A tryptophan on a helix is the landmark of this site on an acyl-CoA thioesterase from Nonomuraea. Nearby lie a helical phenylalanine, a loop and the edge of a strand. The binder is a nanobody, numbered sequentially rather than by an antibody scheme. All structures and binding effects here are predicted by computer, and none has been measured.

Target sequence: MVRFADIDSQGHVNNVRFLDYLEDARWGMLHVDPFKAGEVPFKGLVVSRHEIDYRRPLGYRAEPVRVETWVTEIRPVRFTLSYEIRDDEGLYVTAASVLVAYDVEREAPRRLTPDELAYLKRFA

Starting nanobody: QVQLQESGGGLVQPGGSLRLSCAASGFTTDDYIMGWFRQAPGKEREFVAASSRRTGGINYADSVKGRFTISTDNAKNTVYLQMNSLNSGDTAVYYCAALVPYLLGPTLTVAEVYWGQGTQVTVSS

A model of the two together, with the target as the first chain:
């Protein structure tokens, strides 16, 4: 949902605010959905890189946009998510994020677990 | 440290009602999700219902829609499960669970799942 607080002085969603939309999507995909399915959510993840292409301005509106998310690359300690922010009339943003599995206690990268790998493959 | 304590389980006749409570302590954020799962003898644990503290979003398993209602008392960090029109298929140990995000700096997210001890619900004629 596009909020009024997201809107810049030209009536369009502030570019920084698209990062919040991506974060909401990956929280749902990686943590909420596994929790509801009774599966183990990802333990720790660090975003190491975002790539964002702003294709079309998104103005204030009542209708929601869709954030579509899928997995484009899986490595032993990291994976890439791809995103599209769109509706039936257009594609507003394309993006990608590289996420690194992280061991909080060691403060270092860790390997993705077999369960995490299996989960990510469902969305490849 | 997050701790969850269920109460309210017991024996009830078919068609009856029970209300489960889960009191939580130790949350450091309002972004948590609390919910209920159940496990019948010889079956895998299954999702029942969940409520998001931040968004107010509520989800139910299809098998309980219309009969069970999840609600919250945010001042007490307590979630409730009102169970109506109970039948023998609802017999299970019911577990409270919480999904809690932890933000550890600008790019690091950790999520943990916490479980209660479980409370028995038995529906028998």
């Amino acid at each position: 949902m596009v909020r009024f607080a997201d809107i810049d002085s030209q009536g369009h969603v502030n570019n920084v605010r698209f990062l919040d939309y991506l974060e909401d999507a990956r929280w749902g995909m990686l943590h909420v959905d596994p929790f509801k399915a009774g599966e183990v959510p990802f333990k720790g993840l660090v975003v190491s890189r975002h790539e964002i292409d702003y294709r079309r301005p998104l103005g204030y509106r009542a209708e929601p946009v869709r954030v579509e998310t899928w997995v484009t690359e899986i490595r032993p300690v990291r994976f890439t998510l791809s995103y599209e922010i769109r509706d039936d009339e257009g594609l507003y943003v394309t993006a990608a994020s590289v996420l690194v599995a992280y061991d909080v206690e060691r403060e270092a990268p860790r390997r993705l677990t077999p369960d995490e790998l299996a989960y990510l493959k469902r969305f490849a | 440290q997050v701790q969850l304590q269920e109460s309210g389980g017991g024996l009830v006749q078919p068609g009856g009602s029970l209300r489960l409570s889960c009191a939580a302590s130790g949350f450091t954020t309002d972004d948590y999700i609390m919910g209920w799962f159940r496990q019948a003898p010889g079956k895998e644990r299954e999702f029942v219902a969940a409520s998001s503290r931040r968004t107010g979003g509520i989800n139910y398993a299809d098998s309980v829609k219309g009969r069970f209602t999840i609600s919250t008392d945010n001042a007490k960090n307590t979630v409730y499960l009102q169970m109506n029109s109970l039948n023998s298929g609802d017999t299970a140990v019911y577990y409270c669970a919480a999904l809690v995000p932890y933000l550890l700096g600008p790019t690091l997210t950790v999520a943990e799942v916490y479980w209660g001890q479980g409370t028995q619900v038995t529906v028998s004629s």

Initially, the nanobody's CDR3 lies against target W27 and F35 and forms backbone hydrogen bonds with target K43, L45 and V47. Each mutant is made from, and compared with, the parent sequence, meaning the best design so far.

## Mutant 1

Problem: In CDR3, T107 pairs its backbone with target V47, while V110 only grazes target K43, G44 and V104. What follows from T to R at position 107 and V to T at position 110?

Solution: The mutant is expected to be a stronger binder and becomes the parent sequence. R107 keeps the pairing, adds a hydrogen bond to the V47 backbone and rests against target V46. T110 hydrogen-bonds to the G44 backbone, and binder L108 now reaches G44 too. The added bonds probably secure CDR3, though neither substitution is tested alone.

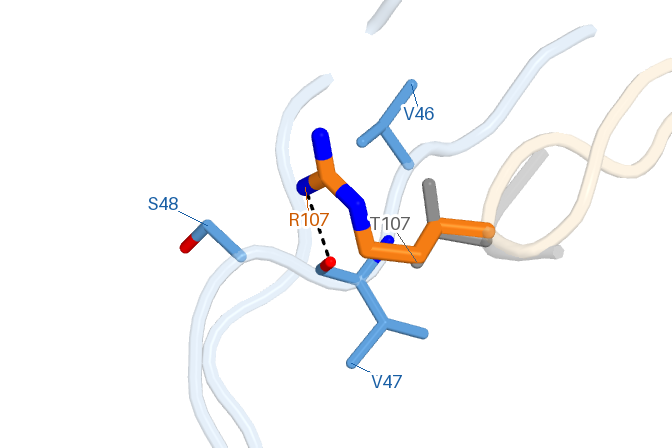
T to R at position 107, with the old side chain gray, the new one orange and target V46, V47 and S48 blue. Only one of the repeated predictions is pictured each time, with dashes for its possible hydrogen bonds; the text goes by what most predictions agree on, which may be fewer bonds.

## Mutant 2

Problem: L108 in CDR3 sits against target G44, V46 and Y102. What does L to N at position 108 do?

Solution: A much weaker binder is expected. N108 keeps only the V46 contact, and binder R107 no longer packs there. A short, polar amide probably covers this hydrophobic patch poorly.

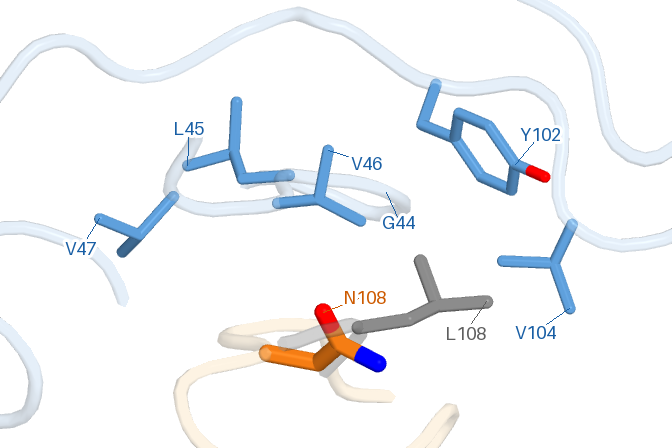
L to N at position 108, with target G44, V46 and Y102.

## Mutant 3

Problem: I33 in CDR1 touches target V32 and F35. In CDR3, T110 bonds to target G44 and E112 forms a salt bridge with target K43. What happens with I to E at position 33, T to D at position 110 and E to D at position 112?

Solution: This combination is expected to be a weaker binder. Both aspartates preserve the earlier polar bonds, while E33 gains a hydrogen bond to target W27 but leaves F35. Lost hydrophobic packing is a plausible cause, although the three effects cannot be separated.

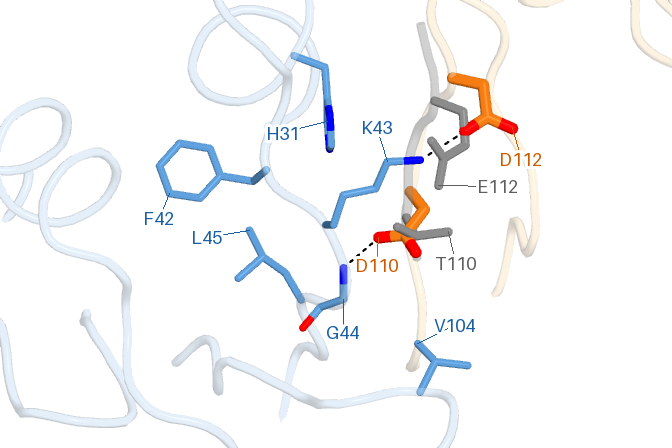
T to D at position 110 and E to D at position 112, with target K43 and G44.

## Mutant 4

Problem: A111 in CDR3 lies against target W27 and H31, and its backbone bonds to target K43. How does A to Y at position 111 fare?

Solution: It is expected to give a far weaker binder. Y111 retains only H31, and binder L99 and V113 both lose target P41. The ring is probably too large for the space and displaces the loop.

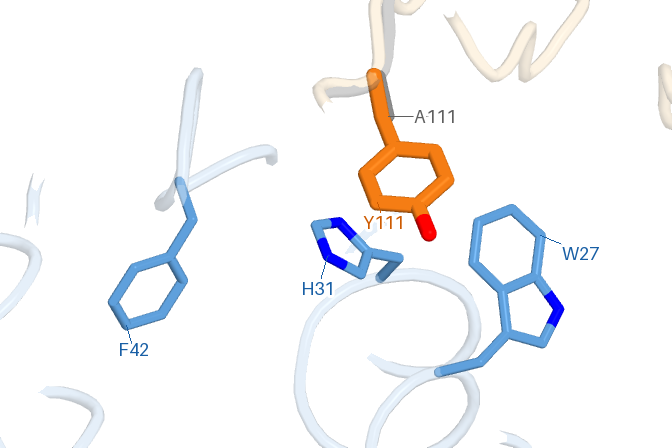
A to Y at position 111, beside target W27, H31 and F42.

## Mutant 5

Problem: Within CDR3, A98 brushes target F35, P101 rests on target W27, and T110 bonds to target G44. What comes of A to G at position 98, P to D at position 101 and T to Y at position 110?

Solution: The expectation is a weaker binder. G98 and D101 keep the old contacts, while Y110 trades the hydrogen bond for packing against target K43 and V104. Binder A111 also loses its bond to K43. These missing bonds may matter, as may a more flexible loop.

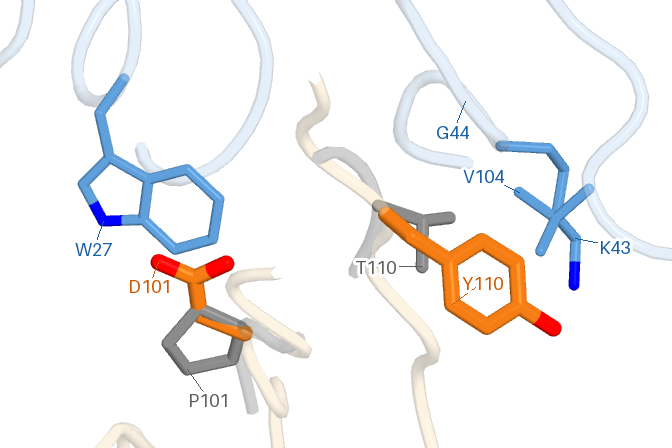
T to Y at position 110 and P to D at position 101, with target W27, K43, G44 and V104.

## Mutant 6

Problem: Binder I33 touches target V32 and F35, and binder A111 meets target W27, H31 and K43. What is the effect of I to V at position 33 with A to L at position 111?

Solution: The pair is expected to make a weaker binder. V33 keeps only F35 and L111 only H31. New contacts from binder R54 to target E23 and W27 do not make up the difference. Leucine loses the same partners as tyrosine at 111, suggesting limited room, though the shorter V33 may contribute.

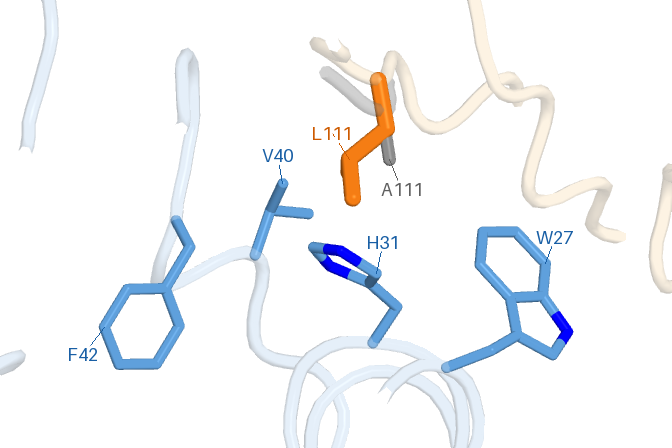
A to L at position 111, near target W27, H31 and F42.

## Mutant 7

Problem: R54 in CDR2 forms a salt bridge with target D24, close to the like-charged target R3. L99 in CDR3 nestles among target W27, H31, V32, F35 and P41. What about R to Y at position 54 and L to F at position 99?

Solution: This mutant is expected to be a much weaker binder, and no reliable bound structure emerges. Tyrosine cannot form the salt bridge, and phenylalanine may crowd the hollow that leucine fills.

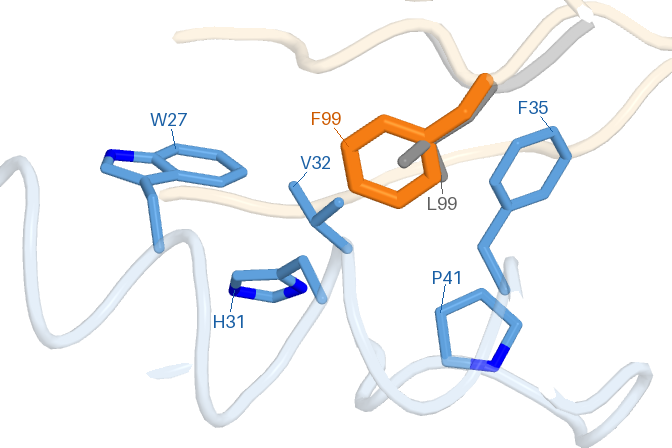
L to F at position 99, among target W27, H31, V32, F35 and P41.

## Mutant 8

Problem: Binder L99 occupies the hollow between target W27 and F35. How does L to I at position 99 affect binding?

Solution: A far weaker binder is expected, with no dependable placement on the target. The two residues are equal in size, so isoleucine's branch near the backbone may fit poorly in this version of the loop.

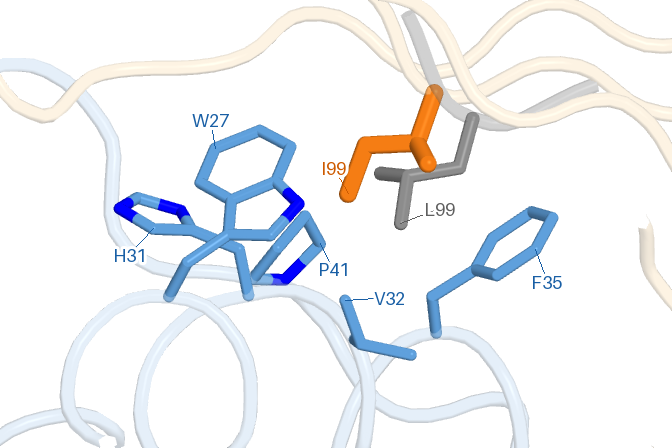
L to I at position 99, with target W27, H31 and F35.

## Mutant 9

Problem: In CDR3, L104 touches target V104, L108 covers target G44, V46 and Y102, and E112 pairs with target K43. What results from L to E at position 104, L to P at position 108 and E to P at position 112?

Solution: Together they are expected to yield a much weaker binder, whose position on the target is uncertain. Two hydrophobic side chains and a salt-bridge partner disappear at once, and the prolines may distort the backbone pairing.

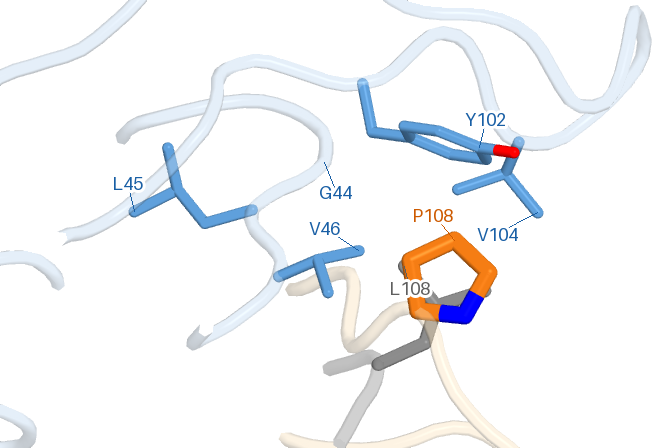
L to P at position 108, with target G44, V46 and Y102.

## Mutant 10

Problem: Binder L99 fills its hollow, P101 touches target W27, and R107 contacts target V46 and V47. What happens with L to I at position 99, P to I at position 101 and R to Y at position 107?

Solution: The mutant is expected to be a comparable binder, and the parent sequence stays. I99 loses target W27 and V32, and Y107 keeps only the backbone pairing. However, I101 touches target W27 and H31, and binder D31 and R54 also reach W27. These gains may offset the isoleucine at 99, whose cost evidently depends on the surrounding sequence.

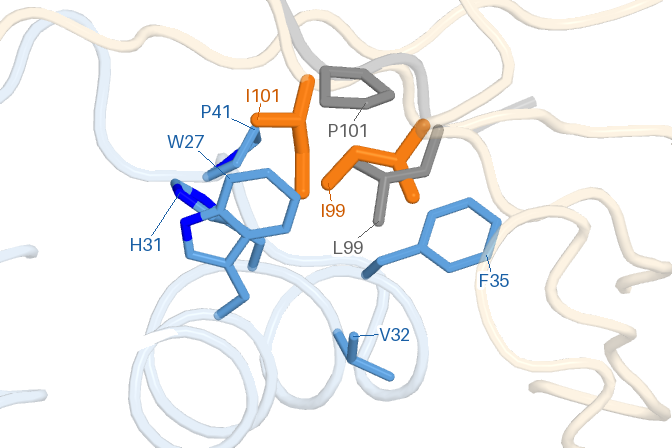
L to I at position 99 and P to I at position 101, with target W27, H31 and F35.

## Mutant 11

Problem: Binder I33 meets target V32 and F35, T110 bonds to target G44, and V113 in CDR3 touches target F35 and P41. What follows from I to H at position 33, T to D at position 110 and V to L at position 113?

Solution: The result is expected to be a far weaker binder, and it cannot be placed with confidence. Since D110 keeps the G44 bond in mutant 3, disturbed packing around F35 is a plausible but unproven explanation.

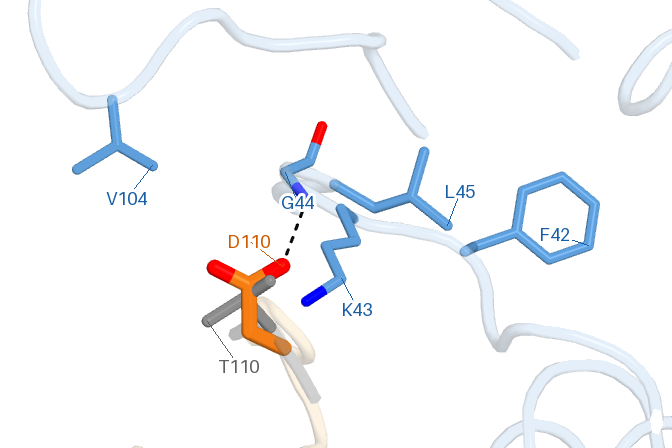
T to D at position 110, near target K43, G44 and V104.

## Mutant 12

Problem: In CDR1, I33 touches target V32 and F35, while M34 has no consistent target contact. T109 in CDR3 pairs its backbone with target L45. What do I to L at position 33, M to I at position 34 and T to V at position 109 do?

Solution: A stronger binder is expected, and all three substitutions enter the parent sequence. Their contacts are unchanged and do not explain the gain. Valine may suit the nonpolar surroundings of 109, but its effect is not isolated.

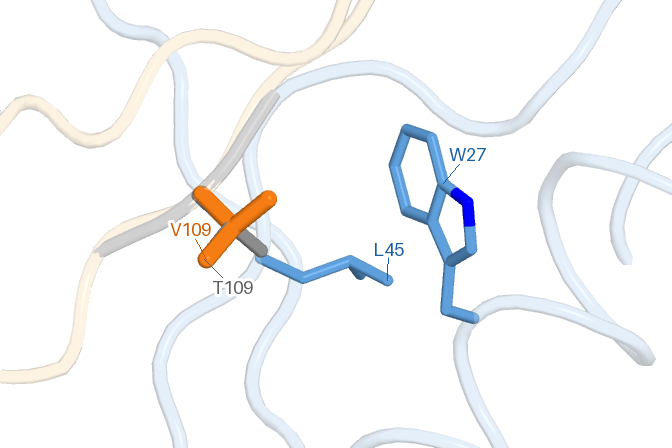
T to V at position 109, with target W27 and L45.

## Mutant 13

Problem: In CDR3, A97 touches target F35 and V109 pairs with target L45. How do A to W at position 97 and V to Q at position 109 fare?

Solution: They are expected to produce a much weaker binder, without a trustworthy model of the complex. Tryptophan may take the space that F35 needs, and glutamine may support the extended backbone less well.

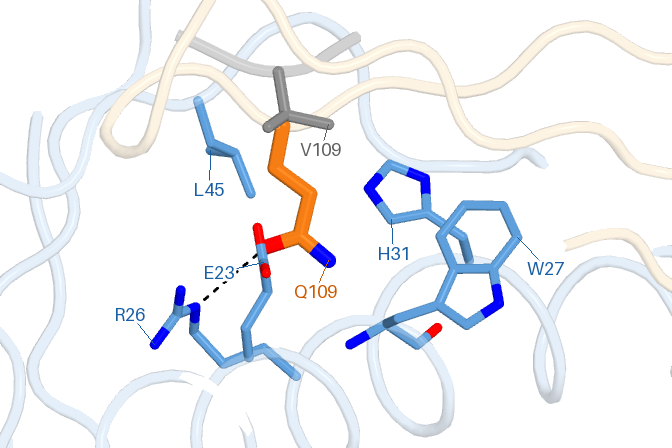
V to Q at position 109, with target E23, R26, W27 and L45.

## Mutant 14

Problem: Binder L99 still contacts target W27, H31, V32, F35 and P41. What does L to F at position 99 do alone?

Solution: This mutant is expected to be a far weaker binder, and its bound arrangement is unresolved. With binder R54 intact, phenylalanine is enough to cause the loss, probably because its rigid ring overfills the hollow.

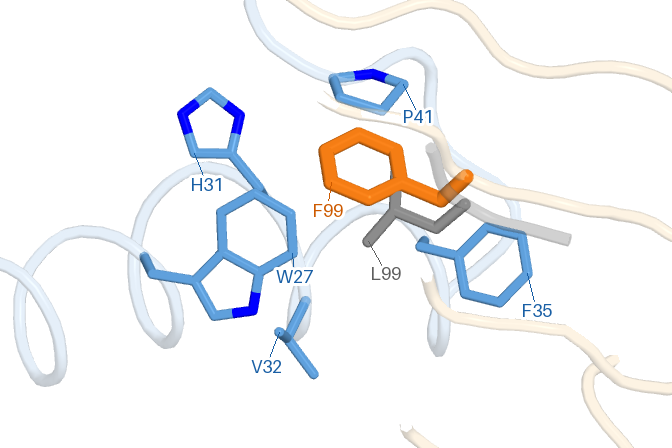
L to F at position 99, with target W27, V32 and F35.

## Mutant 15

Problem: Binder L99 sits between target W27 and F35, while R107 lies against target V46 and V47 and pairs with the latter's backbone. What comes of L to V at position 99 and R to L at position 107?

Solution: The expectation is a much weaker binder, with no convincing bound structure. Valine is shorter than leucine and may underfill the hollow, though losing the arginine could also matter.

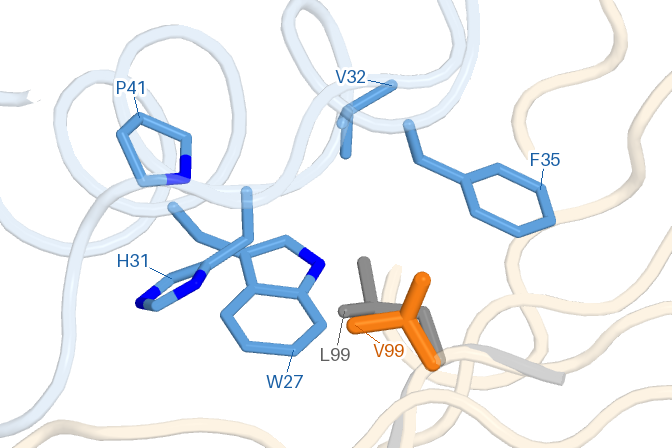
L to V at position 99, among target W27, F35 and P41.

## Mutant 16

Problem: L33 in CDR1 rests against target V32 and F35. What is the effect of L to K at position 33?

Solution: The lysine version is expected to be a weaker binder. K33 touches the same two residues, so the likely cost is placing a charge against a hydrophobic surface.

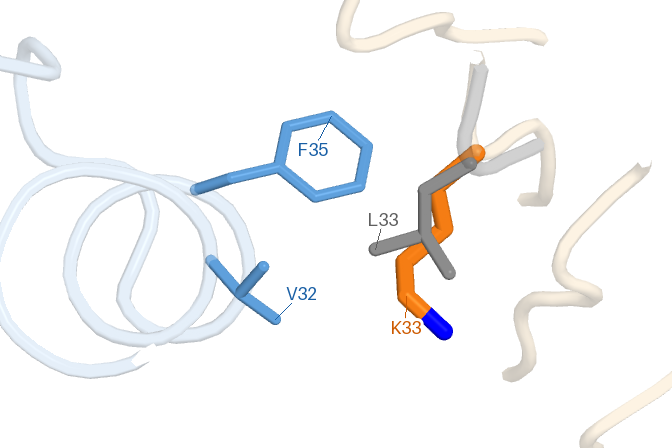
L to K at position 33, with target V32 and F35.

## Mutant 17

Problem: P101 in CDR3 lies on target W27. What happens with P to R at position 101?

Solution: The mutant is expected to be a stronger binder, and the substitution is kept. R101 also lies on W27, with no new partner to explain the gain. Its positive charge may interact favorably with the aromatic ring or with nearby target E23.

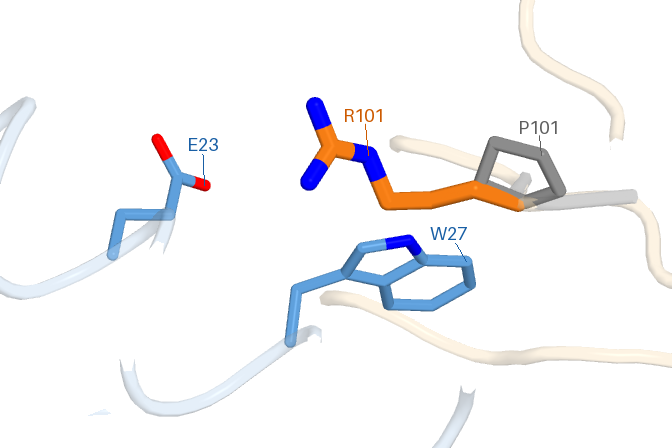
P to R at position 101, with target E23 and W27.

## The final design

Mutant 17 is the best overall. It carries L33, I34, R101, R107, V109 and T110, has a confidently modelled interface, and is expected to be a much stronger binder than the starting nanobody.

Final sequence: QVQLQESGGGLVQPGGSLRLSCAASGFTTDDYLIGWFRQAPGKEREFVAASSRRTGGINYADSVKGRFTISTDNAKNTVYLQMNSLNSGDTAVYYCAALVRYLLGPRLVTAEVYWGQGTQVTVSS

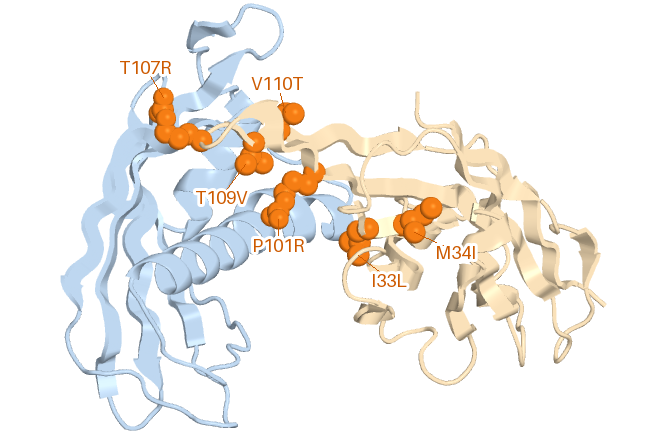
The final complex, with the target pale blue, the binder pale orange and side chains that differ from the start as orange spheres.

## What this target wants

Around target W27 and F35, the predictions favor closely fitted nonpolar side chains: leucine at binder positions 33 and 99, alanine at 111, and the retained A97 and V113. Arginine is preferred to proline at 101. Binder framework residues F37, F47 and N59 complete this side by contacting target K36.

Along target K43 to V47, the predictions favor backbone hydrogen bonds from binder positions 107, 109 and 111, with a hydrophobic L108 covering target V46 and Y102. The best design also bonds to the target backbone through R107 and T110, and keeps an acidic residue at 112 opposite target K43.

The predictions argue against charge at 33, a small polar residue at 108, bulk at 111 and phenylalanine at 99. Even isoleucine at 99 is tolerated only alongside other substitutions. Tryptophan at 97 and prolines at 108 and 112 also look unfavorable, though that evidence comes only from combined substitutions.